Biochemist: The target is a bacterial EthD domain-containing protein: MARALFLVLSNPADGRDDEYNKWYDEVHIRDVCEVPGVVSAQRYQVRPDVPPADVLPADGEAGDGRLPQRHLAVYELDDDPAKVFGEFITRVGDGRLPLSDTLDMSSVVMSVWEPGARWPA

The starting binder is an antibody Fv: VH: QVQLQESGGDLVKPGGSLRLSCAASGFMDLLGSENWVRQAPGKGLEWLSSIEILKQKINYADSVKGRFTISRDNAKNSLYLQMNSLRAEDTAVYYCARSKSSNPKNAALAYWGQGTLVTVSS VL: QSALTQPPSASGSPGQSVTISCTGTSSDVEDLDSVSWYQQHPGKAPKLMIYEYKKRRSGVPDRFSGSKSGNTASLTVSGLQAEDEADYFCSSVGSGGTIVFGGGTKLTVL

Predicted complex (target, then binder):
Amino acid sequence: MARALFLVLSNPADGRDDEYNKWYDEVHIRDVCEVPGVVSAQRYQVRPDVPPADVLPADGEAGDGRLPQRHLAVYELDDDPAKVFGEFITRVGDGRLPLSDTLDMSSVVMSVWEPGARWPA
Amino acid sequence: QVQLQESGGDLVKPGGSLRLSCAASGFMDLLGSENWVRQAPGKGLEWLSSIEILKQKINYADSVKGRFTISRDNAKNSLYLQMNSLRAEDTAVYYCARSKSSNPKNAALAYWGQGTLVTVSS
Amino acid sequence: QSALTQPPSASGSPGQSVTISCTGTSSDVEDLDSVSWYQQHPGKAPKLMIYEYKKRRSGVPDRFSGSKSGNTASLTVSGLQAEDEADYFCSSVGSGGTIVFGGGTKLTVL
Repeated sequence: MARALFLVLSNPADGRDDEYNKWYDEVHIRDVCEVPGVVSAQRYQVRPDVPPADVLPADGEAGDGRLPQRHLAVYELDDDPAKVFGEFITRVGDGRLPLSDTLDMSSVVMSVWEPGARWPA
Repeated sequence: QVQLQESGGDLVKPGGSLRLSCAASGFMDLLGSENWVRQAPGKGLEWLSSIEILKQKINYADSVKGRFTISRDNAKNSLYLQMNSLRAEDTAVYYCARSKSSNPKNAALAYWGQGTLVTVSS
Repeated sequence: QSALTQPPSASGSPGQSVTISCTGTSSDVEDLDSVSWYQQHPGKAPKLMIYEYKKRRSGVPDRFSGSKSGNTASLTVSGLQAEDEADYFCSSVGSGGTIVFGGGTKLTVL
């Protein structure tokens, strides 16, 4: 059964990449997985070389259409996404899920995705 | 699309209590604040209270401090205003409104609900 | 009494320009970088037009512009049209993380 996903895009604070990744890998994804209804976490990094810049549209699109965030975290959910997200926010707010100052908060984009069609079935 | 919808406005007697709700849809931005703003009939806008979504910091206008309580249900993405010890001068349309940023220089209220009418009368 | 003072009314003819002032009366408004401007038509919620004193919200015509000088922020509406007839409110950040609104200006298009 396909699960809903909670996606988080973000960047490290300037010059804090190694500390950000260490904190994220060793602390943060585990803290998020302690939120009831979060069952797994997978981190991804952007491949800016794919697609190659020379195959992208040059029709006046600034920034070649790419996202400014270089890092993605994907969390699989096995409960109501609103309930899970609400608890995540509560734990951030009350200090049970502390955020590192190596995270650039202005870069953070979050979204929840429901499963659709799958192939192969 | 970001949408805000207030509810709970009613006719109440002086000294009474009322709880307003504001349901939000389409919001996943943690940096903003949610706000209550009122407008008495024929009058200007009065900011009442705010709560920062992420840090949960709460502020009140002096005019309502001690009588009104702002709160949020994070799972329902809903904002509340508990109003106690209501007075005739609390008669107004009550709006919920949301900013996109916690930066004080960009504390503009970008999103507004339609408003809900509260009437305080004997 | 609001810490932001606006004229109660303003008027202009179609095609002309009108400027609405928003003057700070305390130290909290000496830095007018946080000024926002809202348009409100009768029976409607306020609509954000200008933020950070000069930045137009997406979808707001460029005939709306904001500026500041000294302790006064200004909203200028050029090329007046009938639909610009509305109430206009400025706001700023007050002490202790509060928000302060001006008293509002009723703009009439003659």

Structural biologist: All structures and binding outcomes here are computed, not measured.

Biochemist: Numbering sequentially along each chain, what do heavy-chain L30E, I53T and K55Y do?

Structural biologist: Predicted binding is reduced. Two aliphatic side chains, in CDR-H1 and CDR-H2, become acidic and polar, while a lysine becomes aromatic. Neither the starting design nor this mutant has a reliable placement on the target, so contacts cannot explain the loss. The start remains the running best.

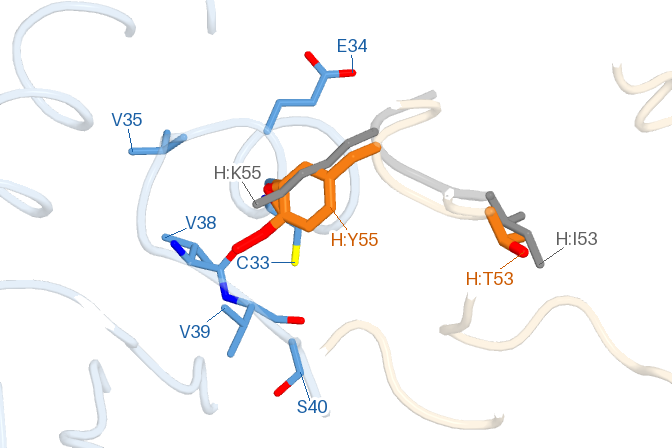
Heavy-chain K55Y and I53T with target Glu34, Val35 and Val38, the old binder overlaid on the new pose, with old side chains gray, new ones orange and target residues blue. Throughout, dashed lines are the polar contacts of just the one model drawn; only those that persist from model to model count as bonds in the text.

Biochemist: What about heavy-chain M28V, L30W and L54Y?

Structural biologist: The modelled interaction gets weaker. Both leucines become bulky aromatics, and the flexible methionine becomes a short, branched valine. The rings offer more surface to bury, but the binder's position stays uncertain.

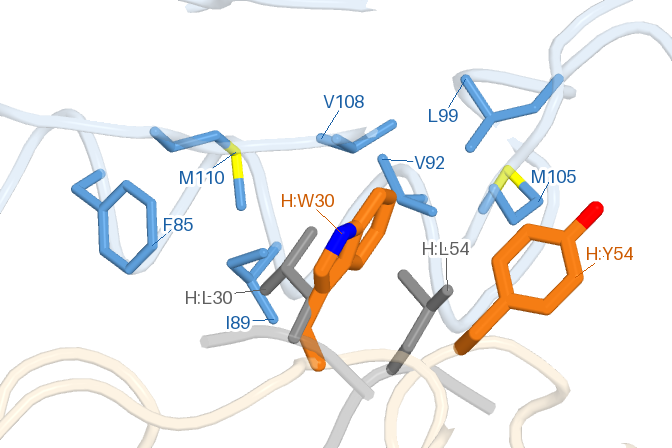
Heavy-chain L30W and L54Y with target Phe85, Ile89, Met105 and Met110.

Biochemist: And heavy-chain L30K, L31W and Q56I?

Structural biologist: Predicted affinity decreases. CDR-H1 trades adjacent leucines for a positive charge and an indole, and CDR-H2 loses a polar amide. Without a dependable pose, I cannot say which matters.

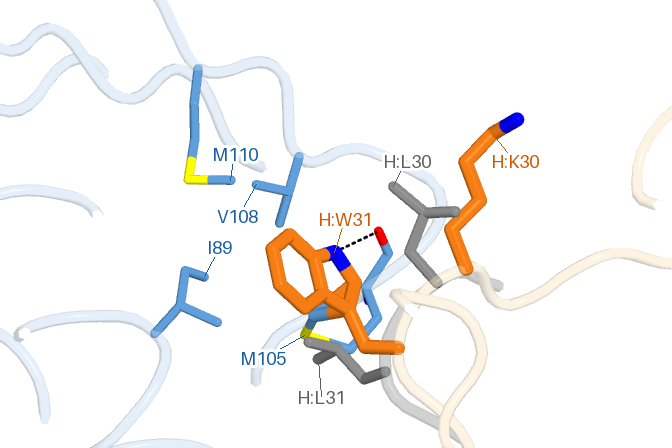
Heavy-chain L31W and L30K with target Met105 and Val108, the old binder overlaid on the new pose.

Biochemist: How does the mutant with heavy-chain L30D, L31Y and L54G fare?

Structural biologist: The modelled interface deteriorates. Three leucines give way to an acid, an aromatic and a glycine. Losing aliphatic surface or loosening CDR-H2 could be costly, though that is inference from chemistry alone.

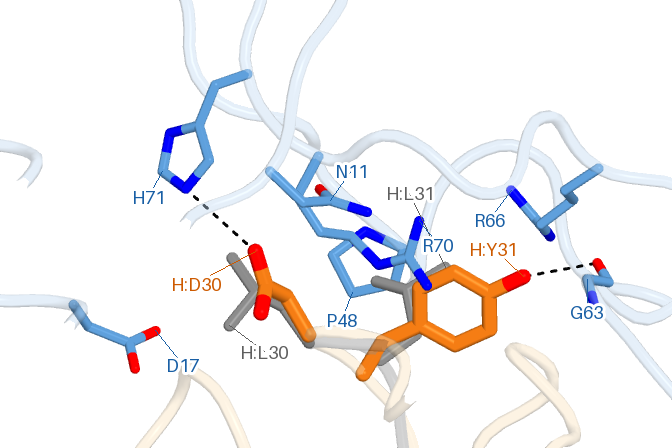
Heavy-chain L30D and L31Y with target Arg66, Arg70 and His71, the old binder superimposed on the new pose.

Biochemist: Suppose the heavy chain takes M28K, L30V and L31W.

Structural biologist: That reduces predicted binding. Within one short stretch, CDR-H1 gains a charge, shrinks at position 30 and grows at 31. No trustworthy binding arrangement emerges, and the start is still the running best.

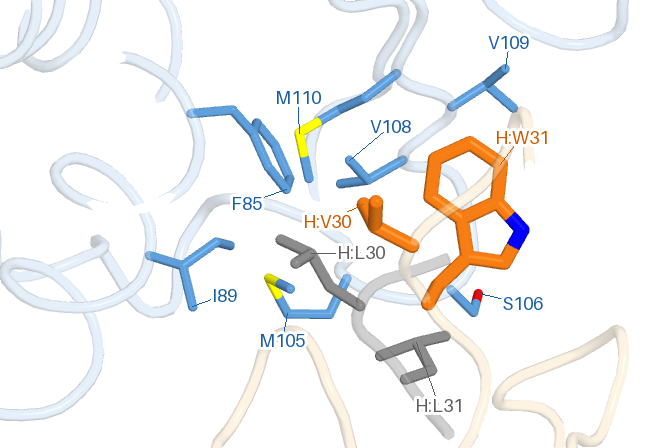
Heavy-chain L30V and L31W with target Met105, Val108 and Met110.

Biochemist: What happens with heavy-chain L30V, L31I and L54T?

Structural biologist: There is a decrease in predicted affinity. Each new residue branches at the beta carbon, which restricts the backbone more than leucine does. The docking is too uncertain to show whether that is the cause.

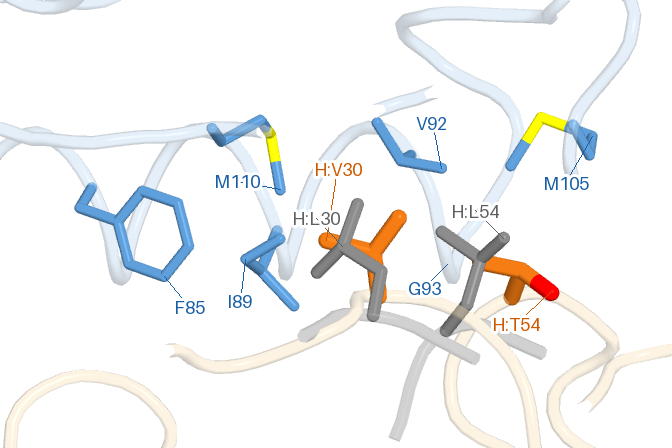
Heavy-chain L30V and L54T with target Ile89, Val92 and Met105.

Biochemist: And heavy-chain L30R with K55Q and Q56H?

Structural biologist: Compared with the start, the modelled interaction is weaker. CDR-H1 gains a positive charge in place of a hydrophobic side chain, while CDR-H2 loses one. There are no reliable contacts to interpret.

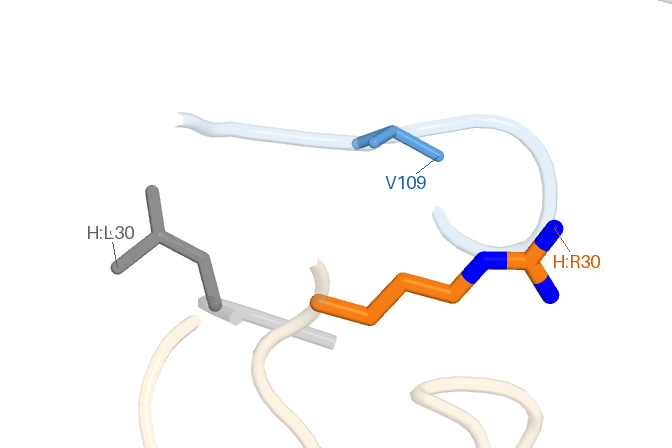
Heavy-chain L30R with target Val109, the old binder overlaid on the new pose.

Biochemist: What do heavy-chain E34M, Q56G and A110D give?

Structural biologist: Lower predicted affinity. These mutations span all three heavy-chain CDRs, removing an acid from the first, adding flexibility to the second and putting an acid in the third. The placement remains unresolved, and so does the reason.

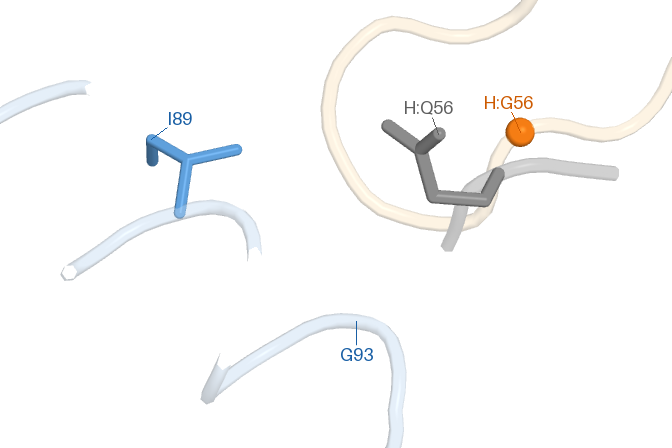
Heavy-chain Q56G with target Ile89 and Gly93.

Biochemist: How about heavy-chain M28N, L30N and L31M?

Structural biologist: Predicted binding is reduced. The asparagines make CDR-H1 more polar, and amides are costly to bury without hydrogen-bond partners. That may contribute, but there is no convincing pose to check it against.

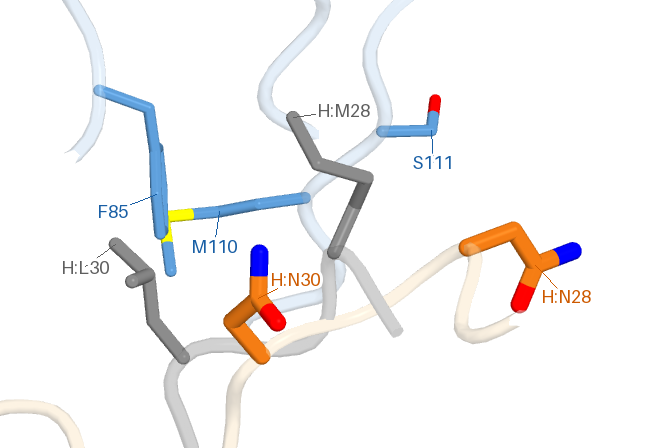
Heavy-chain M28N and L30N with target Phe85, Met110 and Ser111, the old binder superimposed on the new pose.

Biochemist: At the same heavy-chain positions, what about M28S, L30I and L31I?

Structural biologist: Predicted binding is essentially unchanged. The isoleucines preserve the leucines' size and hydrophobicity, while serine shortens position 28. Neither design settles convincingly on the target, so this says little about fit. The start stays the running best.

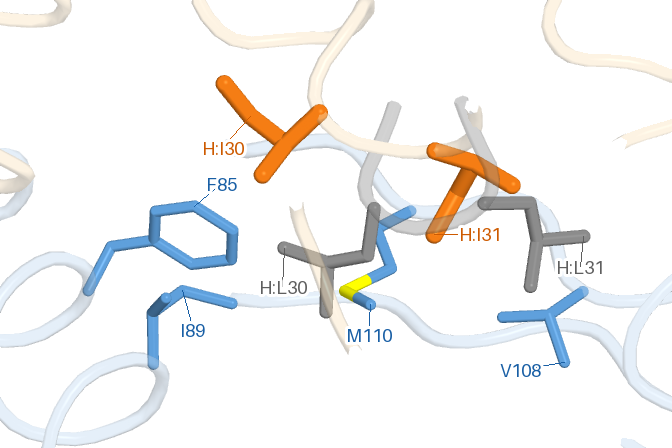
Heavy-chain L31I and L30I with target Phe85, Val108 and Met110, the old binder overlaid on the new pose.

Biochemist: What comes of heavy-chain D29H, L31D and S101T?

Structural biologist: The modelled interaction gets much stronger, and this mutant becomes the running best. There is now a credible pose. Heavy-chain His29 lies against Val109 in a target strand, heavy-chain Asp31 rests on target Met105, and Thr101 in CDR-H3 grazes target Ser106. The retained heavy-chain Leu30 nestles among target Met105, Val108 and Met110, with a main-chain hydrogen bond to Val108.

A histidine ring plausibly suits a nonpolar valine better than a carboxylate does. However, the three mutations arrive together, so none can take the credit alone.

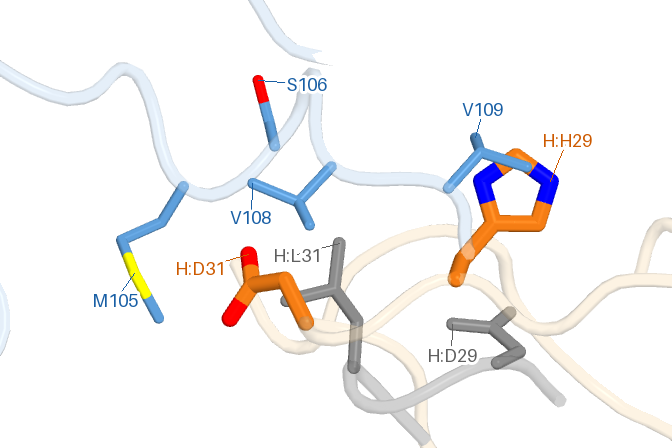
Heavy-chain L31D and D29H with target Met105, Ser106, Val108 and Val109.

Biochemist: From that running best, what do heavy-chain H29D, L30I and T101N do?

Structural biologist: Predicted affinity decreases sharply, and the pose becomes unreliable. The mutations remove the histidine that meets target Val109, reshape the leucine beside it and alter the light contact with target Ser106. I suspect the CDR-H1 changes, since they involve the more substantial contacts, but their effects are not separated.

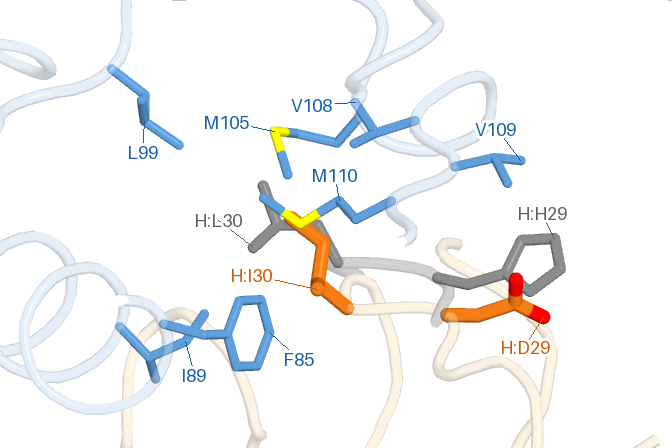
Heavy-chain L30I and H29D with target Met105, Val108, Val109 and Met110.

Biochemist: And heavy-chain L30I with D31S and T101G?

Structural biologist: The modelled interface deteriorates badly. Heavy-chain His29 is still present, so it is not enough to hold the pose. The mutation shared with the previous mutant is L30I, and isoleucine's branching may fit poorly among target Met105, Val108 and Met110. Trimming the side chains that meet target Met105 and Ser106 could also contribute.

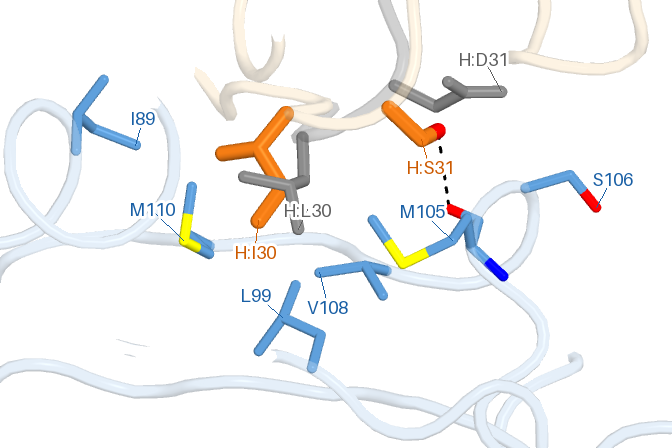
Heavy-chain L30I and D31S with target Met105, Ser106, Val108 and Met110.

Biochemist: What about heavy-chain D31K and I53L, together with light-chain S58W?

Structural biologist: Predicted affinity stays about level, so these mutations are not carried forward. Heavy-chain Lys31 meets target Met105 as the aspartate does, suggesting that this contact needs no particular charge. Heavy-chain Leu53 and light-chain Trp58 turn glancing contacts into fuller ones, with target Ile89 and Asp64 respectively.

Elsewhere, packing is lost between heavy-chain Met28 and target Met110, and between heavy-chain Leu30 and target Met105. The gains and losses may cancel.

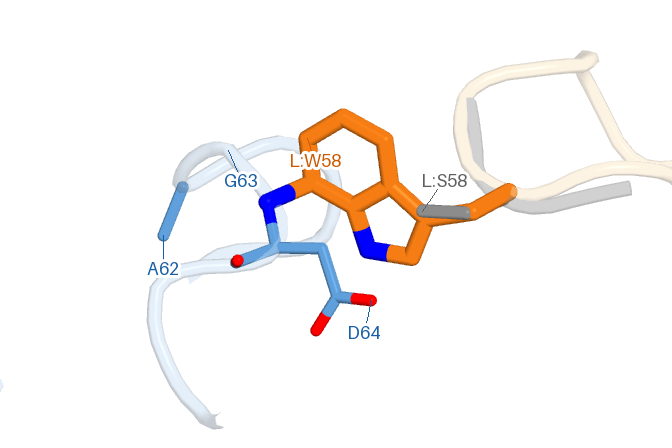
Light-chain S58W with target Ala62, Gly63 and Asp64.

Biochemist: How do heavy-chain H29R, L30Y and D31E compare with the running best?

Structural biologist: Predicted binding is greatly reduced, and the binder no longer has a well-defined position. Three consecutive residues that sit against target Met105, Val108, Val109 and Met110 all get longer. They may crowd this nonpolar surface and push the loop's backbone away from its hydrogen-bond partner.

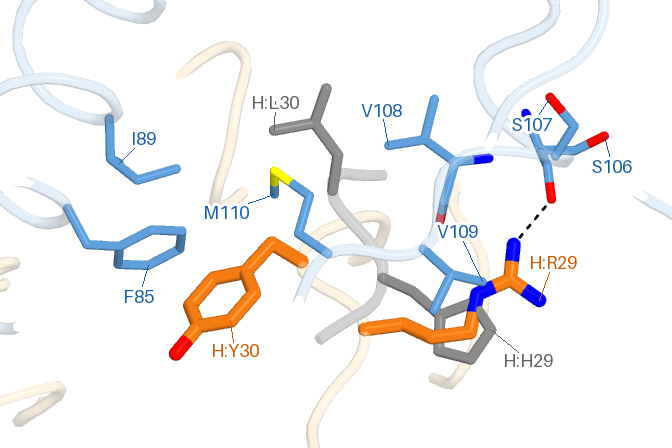
Heavy-chain L30Y and H29R with target Val108, Val109 and Met110.

Biochemist: And heavy-chain F27D and L30R, plus light-chain S58G?

Structural biologist: The modelled interaction gets far weaker, with no dependable pose. In the running best, heavy-chain Phe27 leans on target Val109 and heavy-chain Leu30 occupies the neighbouring hydrophobic patch. Charged replacements would have to shed water to sit there, a likely penalty. Light-chain Ser58 only brushes target Asp64, though its mutation cannot be ruled out as a cause.

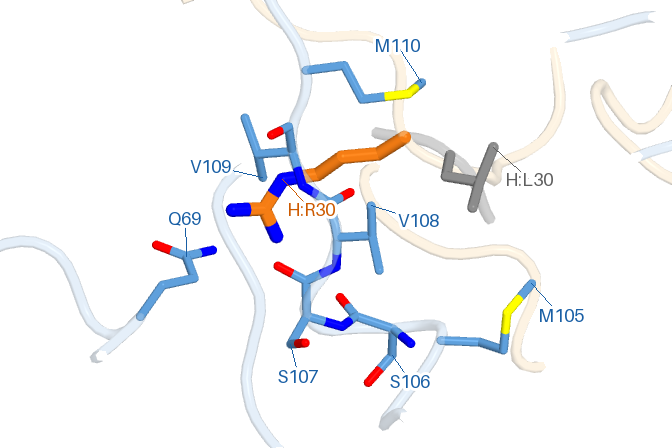
Heavy-chain L30R with target Met105, Val108 and Met110, the mutant overlaid on the earlier design's pose.

Biochemist: What do heavy-chain G32A, L54I and N106R do?

Structural biologist: Predicted binding is improved, making this the running best. Heavy-chain Leu54 contacts target Val92 and Gly93, whereas Ile54 contacts Ile89 and Val92 on the same helix. Exchanging a glycine partner for an isoleucine may give better hydrophobic packing.

Heavy-chain positions 32 and 106 make no persistent target contact before or after. They could still act through loop shape or charge, so the gain belongs to the set.

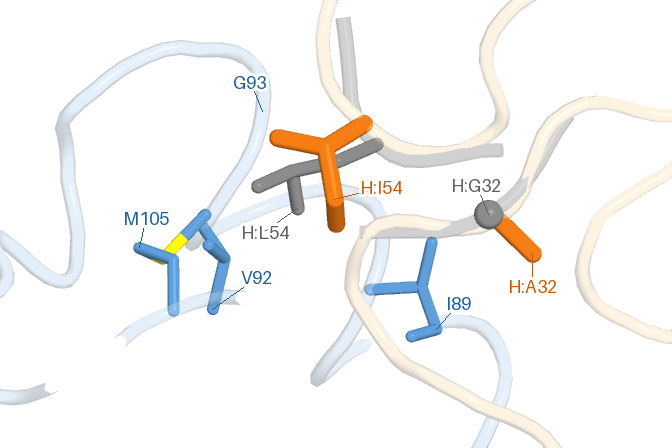
Heavy-chain L54I and G32A with target Ile89, Val92, Gly93 and Met105.

Biochemist: Which design is best overall?

Structural biologist: That one, carrying heavy-chain D29H, L31D, G32A, L54I, S101T and N106R with the original light chain. Its predicted binding is far stronger than the start's, although confidence in the modelled interface is only moderate.

Its sequence is: VH: QVQLQESGGDLVKPGGSLRLSCAASGFMHLDASENWVRQAPGKGLEWLSSIEIIKQKINYADSVKGRFTISRDNAKNSLYLQMNSLRAEDTAVYYCARSKTSNPKRAALAYWGQGTLVTVSS VL: QSALTQPPSASGSPGQSVTISCTGTSSDVEDLDSVSWYQQHPGKAPKLMIYEYKKRRSGVPDRFSGSKSGNTASLTVSGLQAEDEADYFCSSVGSGGTIVFGGGTKLTVL

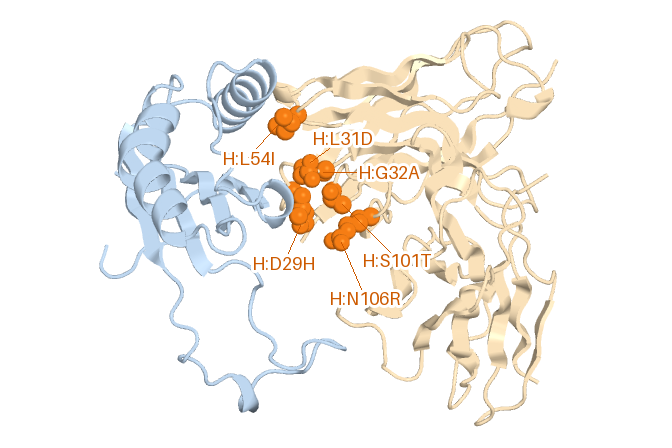
The whole final complex, with the target pale blue, the binder pale orange and side chains that differ from the start as orange spheres.

Biochemist: So what does this target want from a binder?

Structural biologist: The predictions favor a heavy-chain CDR-H1 that runs along the target's strand, with backbone hydrogen bonds from Met28 to target Met110 and from Leu30 to target Val108. Its side chains alternate. The rings of heavy-chain Phe27 and His29 meet target Val109, while the nonpolar Met28 reaches target Phe85 and Met110, and Leu30 reaches target Met105, Val108 and Met110.

On the target's helix, they favor an aliphatic residue such as heavy-chain Ile54 against Ile89 and Val92. Heavy-chain framework Asn74 adds a polar anchor, lying against target Gly86 and Ile89 and hydrogen-bonding to Thr90. Heavy-chain position 31 appears to accept either charge.

The predictions argue against adding contacts elsewhere at the expense of CDR-H1 packing, and against putting charged residues at heavy-chain positions 27, 29 and 30. Above all, they favor keeping heavy-chain Leu30. It is never mutated alone, but once a pose is established, every mutant replacing it loses much of its predicted affinity, even with a residue as similar as isoleucine.